Minibinder designs against a Runella MarR family regulator

The target was a DNA-binding MarR family transcriptional regulator from Runella.

Target sequence: MEKVLASGRIYSFEKFESMRQRSIGRLLWRLKRHVHLHIAPLLEKRGYTDIKMSSISLLVNIEEEGITSSELAKKLEVTKQAMSKAVKELEETGYVYSCPSEKDARASIIFLDDRGKEFLLDLNEEMQGMQARFEKAVSAKKYNQMVDTMCDLLAVLDAEE

Starting binder: LYSIEELQEEIMDAYLDASRRPGPGSPEAKRELRREIRRLLREYARETGNHSLAALFAYNVLD

Here is the predicted structure of the unmutated complex.
């Protein structure tokens, strides 16, 4: 049922729900959710039961030469408080370790520990499987065209910042 | 909950937790998940004052 608003504009729930389901924000969220729900059980089967999927973004941002806890917090857009808590939990479970910074004694430099490296290798294997799953579902051509288009959009958007 | 990234991570964790419980598609499980997500959105809006962004997240993440 269409409704004419005081502004003269026309509202239809059915039309706007259909538009919502095709909007880029909705599609990106749904695809991300499907990927996470597929990958998380596979990593748990490999023995990674003491790490949150949300910690993956922390681990993938630890550079070979390390990264300070405050740079990592800034990069991930989380509070220093939340980062400190996450790092402590990951240290206790063997995914990361930290060293004092020579430049600033108040700062810690975070490094991947051996379990963190093994986790990222196993994650990469599972992500390759997920890519193969998508390519089988829609074709390699369509999948790679989607990826290339997303990269093109991001290049334009990142340059505008 | 102070950032967009923290909010996203917490909502994703809520979906993952719900998927691990028995009966993940039941009406009761769906209502509980929606309640938890709305709680996170209200907390974000309260902590940051950004009610418009919380509404945009609801538009994208709620089924």
């Amino acid at each position: 049922m269409e409704k004419v608003l005081a502004s003269g504009r026309i509202y239809s729930f059915e039309k706007f729900e259909s538009m919502r389901q095709r909007s880029i924000g909705r599609l990106l969220w749904r695809l991300k959710r499907h990927v996470h729900l597929h990958i998380a059980p596979l990593l748990e089967k490999r023995g990674y039961t003491d790490i949150k999927m949300s910690s993956i973004s922390l681990l993938v941002n630890i550079e070979e030469e390390g990264i300070t806890s405050s740079e990592l917090a800034k990069k991930l857009e989380v509070t220093k408080q939340a980062m400190s808590k996450a790092v402590k939990e990951l240290e206790e479970t063997g995914y990361v370790y930290s060293c004092p910074s020579e430049k600033d004694a108040r700062a810690s430099i975070i490094f991947l520990d051996d379990r963190g490296k093994e986790f990222l290798l196993d994650l990469n294997e599972e992500m390759q499987g997920m890519q193969a799953r998508f390519e089988k579902a829609v074709s390699a051509k369509k999948y790679n065209q989607m990826v290339d288009t997303m990269c093109d959009l991001l290049a334009v958007l990142d340059a505008e910042e | 909950l102070y950032s967009i990234e923290e909010l996203q991570e917490e909502i994703m964790d809520a979906y993952l937790d719900a998927s691990r419980r028995p009966g993940p598609g039941s009406p009761e499980a769906k209502r509980e998940l929606r309640r938890e997500i709305r709680r996170l959105l209200r907390e974000y809006a309260r902590e940051t004052g950004n009610h418009s962004l919380a509404a945009l997240f609801a538009y994208n993440v709620l089924d």

Every structure and every effect on binding described here was predicted by computation, and none was measured.

1. The first design changed the binder by Leu16→Phe, Arg20→Asn and Asp63→Glu. In helix 1, Leu16 had rested against target Leu37 and Met53, and Arg20 had formed a salt bridge with target Glu44. The terminal Asp63 had paired with target Arg26 and Arg33. Predicted binding fell far below that of the incumbent, the starting binder. No reliable placement emerged; crowding by phenylalanine or the loss of arginine's charge may have contributed.

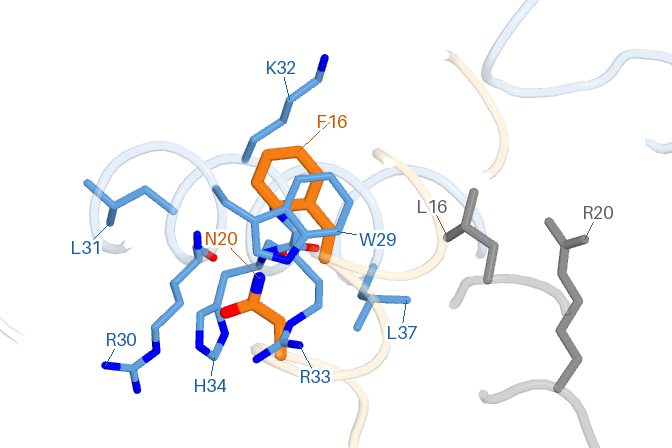
Leu16→Phe and Arg20→Asn overlaid on the earlier pose near target Arg33 and Leu37, with old side chains gray, new ones orange and target residues blue. Throughout, dashed lines are the polar contacts of just the one model drawn; a bond that most other predictions lack is treated as absent in the text.

2. Glu5→Gln and Glu9→Asn altered helix 1 residues that touched target Leu76 and Ser54, respectively. Set against the incumbent, this design was a stronger predicted binder and replaced it. Both amides kept those contacts, although binder Ser3 stopped packing against target Glu77. Removing negative charge near that glutamate may have helped.

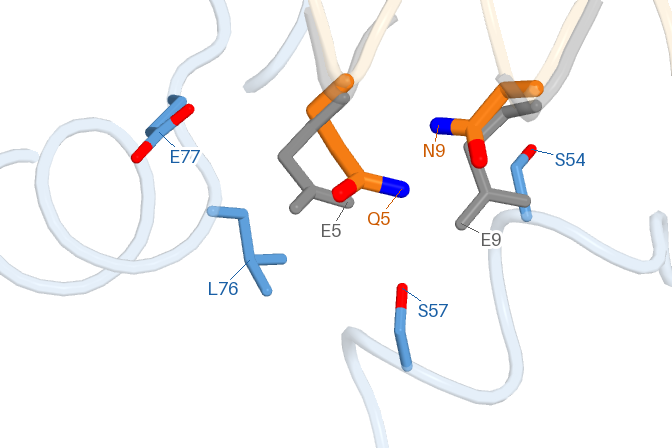
Glu5→Gln and Glu9→Asn with target Ser54, Leu76 and Glu77.

3. Tyr15→Gln, Arg20→Glu and Val61→Phe came together. Tyr15 had lain against target Trp29 and Arg33, hydrogen bonding to the latter; Arg20 had paired with target Glu44; and Val61, in helix 3, had also touched Trp29. Next to the incumbent, the design was predicted to bind far worse. With its position uncertain, disrupted packing around Trp29 and repulsion from Glu44 were both plausible causes.

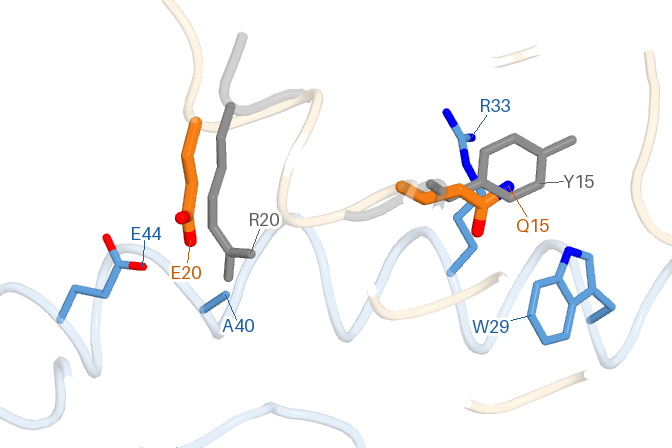
Tyr15→Gln and Arg20→Glu with target Trp29, Arg33 and Glu44.

4. Tyr2→Arg replaced a loop residue that grazed target Thr79, and Arg20→Gln replaced the partner of target Glu44. The predicted result was about the same binding, and the incumbent stayed. Arg2 found no lasting contact, Gln20 hydrogen bonded to Glu44, and binder Glu6 gained contact with target Ala82. A neutral hydrogen bond apparently could stand in for the salt bridge.

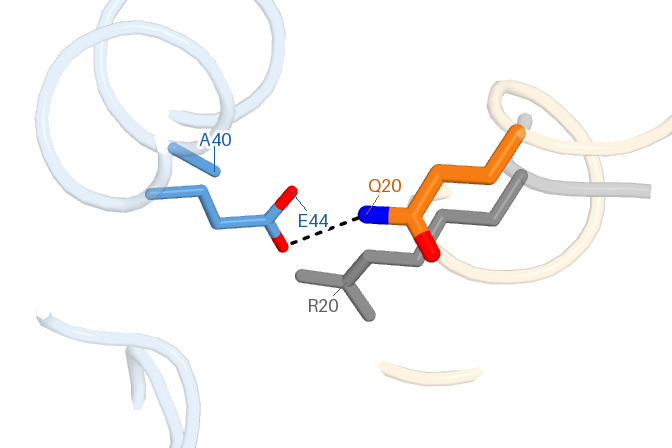
Arg20→Gln with target Ala40 and Glu44.

5. Gln8→Lys and Met12→Tyr both fell in helix 1. Gln8 had brushed target Trp29 and Lys32, while Met12 had nestled among target Trp29, Lys32, Arg33 and His36. The comparison showed a large predicted loss, with no dependable pose. A rigid ring may not have fitted where flexible methionine did, and lysine added positive charge beside a basic patch.

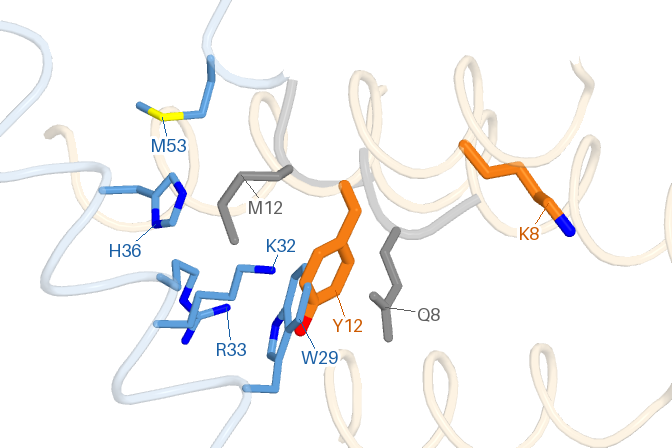
Met12→Tyr and Gln8→Lys overlaid on the earlier pose near target Trp29, Lys32 and His36.

6. Ser3→Thr changed a loop residue hydrogen bonded to the backbone of target Glu77. Tyr59→Asn changed a helix 3 residue that touched target Arg20 and bonded to it through its own backbone. This design was a stronger predicted binder and became the incumbent. Thr3 kept its bond and packed against target Glu77 and Val78, plausibly helped by its extra methyl group. Asn59 hydrogen bonded to target Arg20 and, through its backbone, to target Arg26. Binder Glu6 gained contact with target Thr79 and Ala82, and Gln8 with target Trp29, while Asn60 lost a backbone bond and Asp63 its salt bridge to Arg26. Neither change could be credited alone.

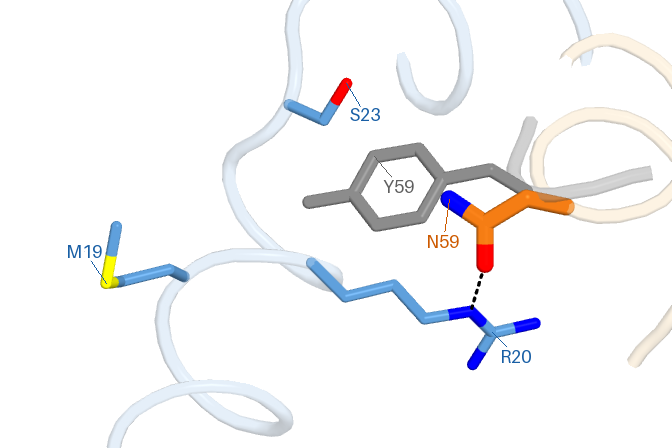
Tyr59→Asn with target Met19, Arg20 and Ser23.

7. Thr3→Asn and Gln8→Phe replaced the residues lying against target Glu77 and Val78, and against target Trp29, respectively. The design was expected to bind far worse than the incumbent and could not be placed with confidence. Asparagine may have fitted threonine's spot poorly, or phenylalanine may have crowded Trp29.

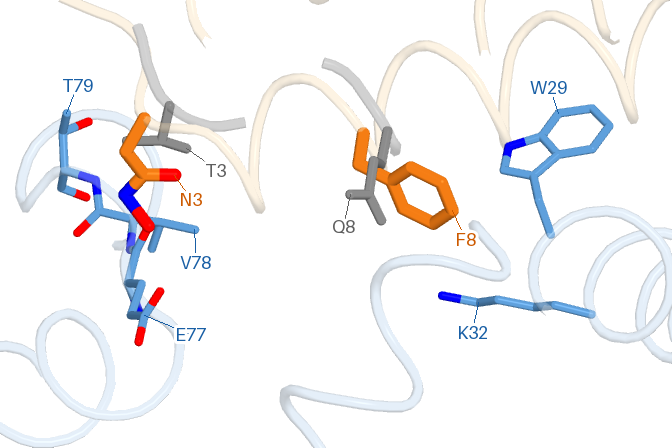
Thr3→Asn and Gln8→Phe with target Trp29, Glu77 and Val78.

8. This design combined Gln5→Ser, Met12→His and Tyr15→Ser. Gln5 by then touched target Glu77 and Val78, Met12 sat between target Trp29 and His36, and Tyr15 packed and hydrogen bonded against target Arg33. Predicted binding dropped sharply, and no settled pose emerged. Smaller or more polar side chains probably stripped packing from helix 1.

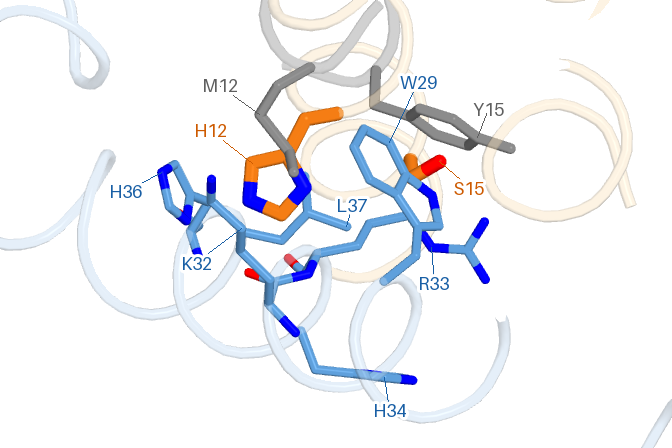
Met12→His and Tyr15→Ser overlaid on the earlier pose near target Trp29, Arg33 and His36.

9. Gln8→Asn, Ser19→Met and Arg20→Glu altered residues that respectively touched target Trp29, grazed target Leu37 and paired with target Glu44. The prediction was a loss relative to the incumbent. Asn8 hydrogen bonded to Trp29 and Met19 packed against Leu37, but Glu20 put like charge beside Glu44. Binder Leu16 also lost contact with target His36, and Phe57 with Trp29. Repulsion and lost packing likely outweighed the additions.

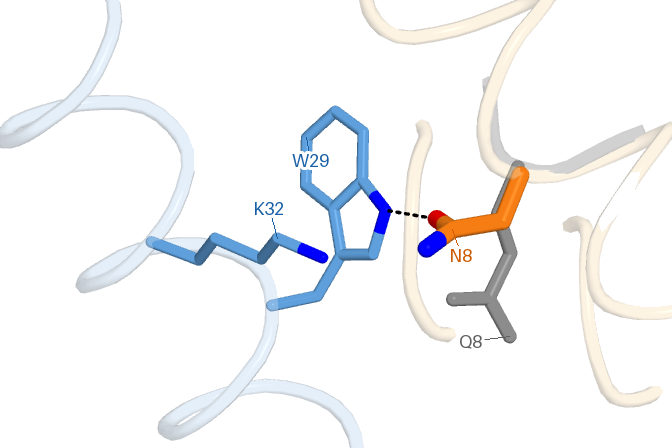
Gln8→Asn with target Trp29 and Lys32.

10. Tyr2→Arg, Asn59→Asp and Asn60→Ser came together. Tyr2 now rested on target Thr79, Asn59 bonded to target Arg20 and Arg26, and Asn60 packed against target Gly25 and Arg26. This design was a weaker predicted binder than the incumbent. Asp59 formed a salt bridge with target Arg20, but Arg2 held no steady contact, Ser60 only skimmed the surface, and the backbone bonds from binder positions 59 and 62 to Arg26 disappeared. The new charge pair apparently did not compensate for the looser fit.

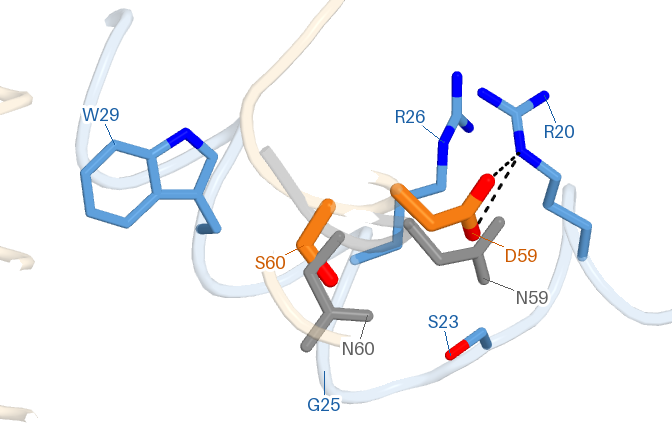
Asn60→Ser and Asn59→Asp with target Arg20, Gly25 and Arg26.

11. The changes were Asp13→Glu, Leu16→Ile and Phe57→Ile. Asp13 had only just reached target Lys52, Leu16 had touched target His36, Leu37 and Met53, and Phe57, in helix 3, had touched target Trp29. The design was predicted to bind better and became the incumbent. Glu13 packed against Lys52 and hydrogen bonded to the backbone of target Met53 and Ser54. Ile16 kept His36 and Met53, while Ile57 made no lasting target contact. Glutamate's longer reach was the likeliest explanation, though it was not tested alone.

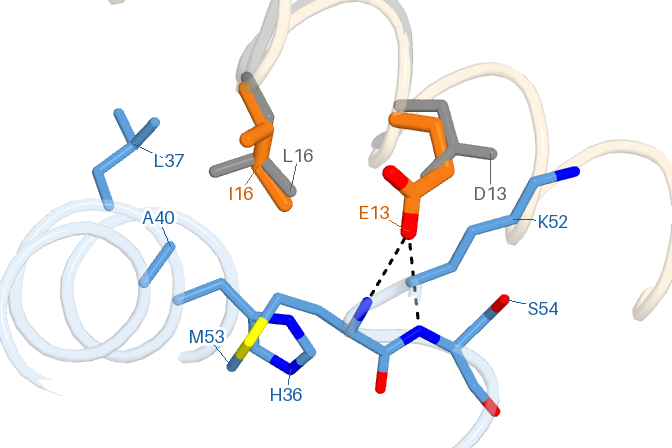
Leu16→Ile and Asp13→Glu with target His36, Lys52, Met53 and Ser54.

12. Ile11→Val and Met12→Tyr altered residues packed against target Trp29 and, for Met12, its helical neighbors. Leu62→Trp altered a tail residue whose backbone bonded to target Arg20 and Arg26. Predicted binding was far worse, with no trustworthy placement. As in design 5, tyrosine at position 12 was a suspect, but the shortened residue 11 and bulky residue 62 could also have mattered.

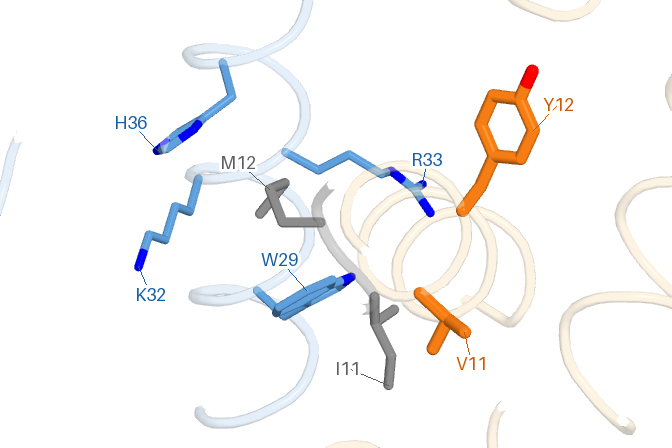
Met12→Tyr and Ile11→Val overlaid on the earlier pose near target Trp29, Arg33 and His36.

13. Glu6→Ser came with Val61→Asp. Glu6 had packed against target Val78, Thr79 and Ala82, hydrogen bonding to Thr79 and its backbone, and Val61 had touched target Trp29. The result was a large predicted loss and an unresolved pose. Serine was probably too short to keep those bonds, and aspartate put charge against an aromatic surface.

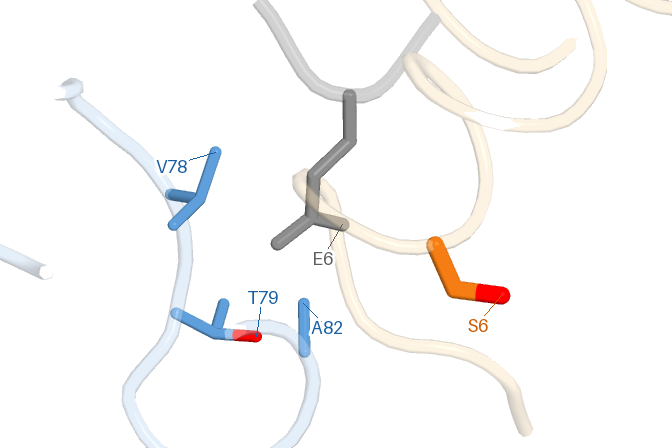
Glu6→Ser overlaid on the earlier pose near target Val78, Thr79 and Ala82.

14. Gln8→Arg and Ile16→Gln replaced residues touching target Trp29, and target His36 and Met53, respectively. Set against the incumbent, this was a much weaker predicted binder, without a reliable pose. Arginine may have been repelled by target Lys32, and polar glutamine may have suited Met53 poorly.

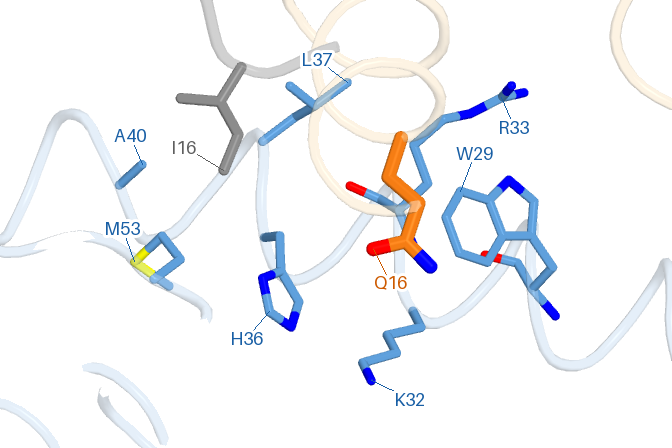
Ile16→Gln overlaid on the earlier pose near target His36, Leu37 and Met53.

15. Glu6→His changed the residue bonded to target Thr79, and Asp63→Arg reversed the charge paired with target Arg33. The design was expected to bind far worse. His6 only grazed target Val78 and Ala82. Arg63 gained a salt bridge to target Glu17 and a backbone bond to target Arg26, but sat near the like charge of target Arg20. Binder Leu62 lost its backbone bonds, and Gln8 its contact with target Trp29. Both ends of the interface seemed to have loosened.

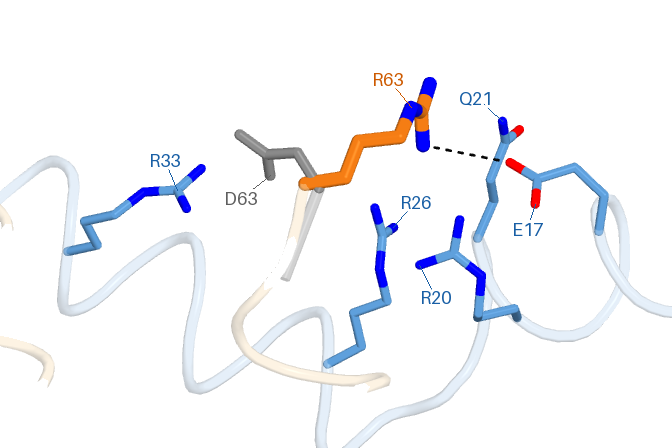
Asp63→Arg with target Glu17, Arg20, Arg26 and Arg33.

16. Tyr2→Ala and Glu6→Ser shortened residues that both touched target Thr79. Predicted binding fell steeply. Ala2 made no steady contact, and Ser6 scarcely reached target Val78 and Ala82. Binder Thr3, Asn59 and Asn60 also lost contacts, despite new hydrogen bonds from Glu13 to target Ser54 and from the Val61 backbone to target Arg33. Together with designs 13 and 15, this suggested that Glu6 anchored the binder's N-terminal end.

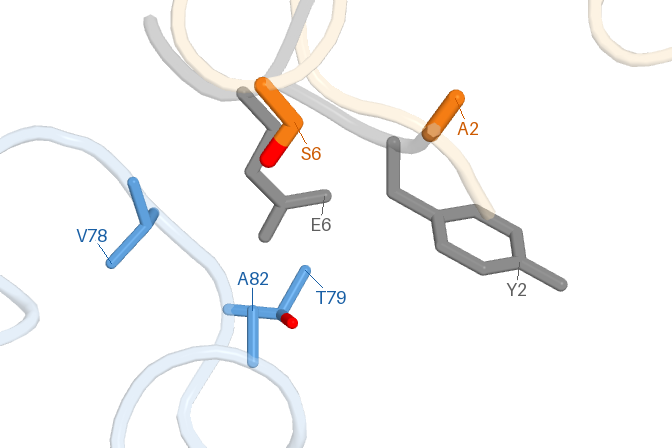
Glu6→Ser and Tyr2→Ala with target Val78, Thr79 and Ala82.

17. Gln5→Asp altered the residue against target Glu77 and Val78, and Asp63→Glu lengthened the partner of target Arg33. The comparison showed a large predicted loss. Glu63 kept the salt bridge, whereas Asp5 lost Val78 and placed negative charge beside Glu77. That repulsion was the likelier cause, consistent with design 2.

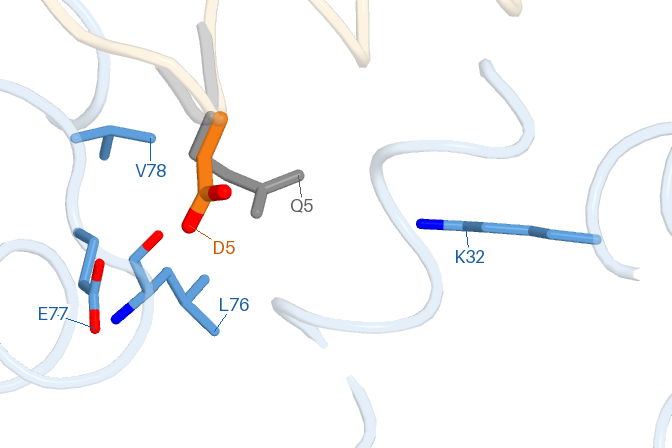
Gln5→Asp with target Leu76, Glu77 and Val78.

The best overall was design 11, which carried the changes from designs 2, 6 and 11. It had a confidently modelled interface and was predicted to bind far better than the starting binder.

Final binder: LYTIQELQNEIMEAYIDASRRPGPGSPEAKRELRREIRRLLREYARETGNHSLAALIANNVLD

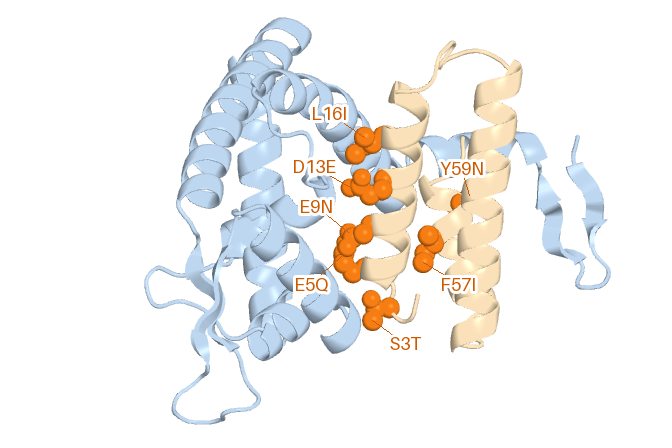
The final complex, with the target pale blue, the binder pale orange and side chains that differ from the start as orange spheres.

Because changes were always made in groups, preferences at single positions remained inferences. At the center, the predictions favored nonpolar packing around target Trp29, Arg33, His36 and Met53, supplied by binder Ile11, Met12, Tyr15, Ile16 and Val61. Near target Glu77 to Thr79, they favored Tyr2, threonine at binder position 3, neutral glutamine at 5 and a long, hydrogen-bonding glutamate at 6. Near target Lys52 to Ser54, they favored Asn9 and the reach of Glu13. Binder position 20 suited arginine or glutamine opposite target Glu44. At the C-terminal end, they favored Asn59, Asn60 and the Leu62 backbone against target Arg20 and Arg26, with Asp63 facing target Arg33.

The predictions argued against acids at binder positions 5 and 20, positive charge at 8 and 63, rings at 12, shorter side chains at 6, 15 and 60, and polar replacements at 16 and 61.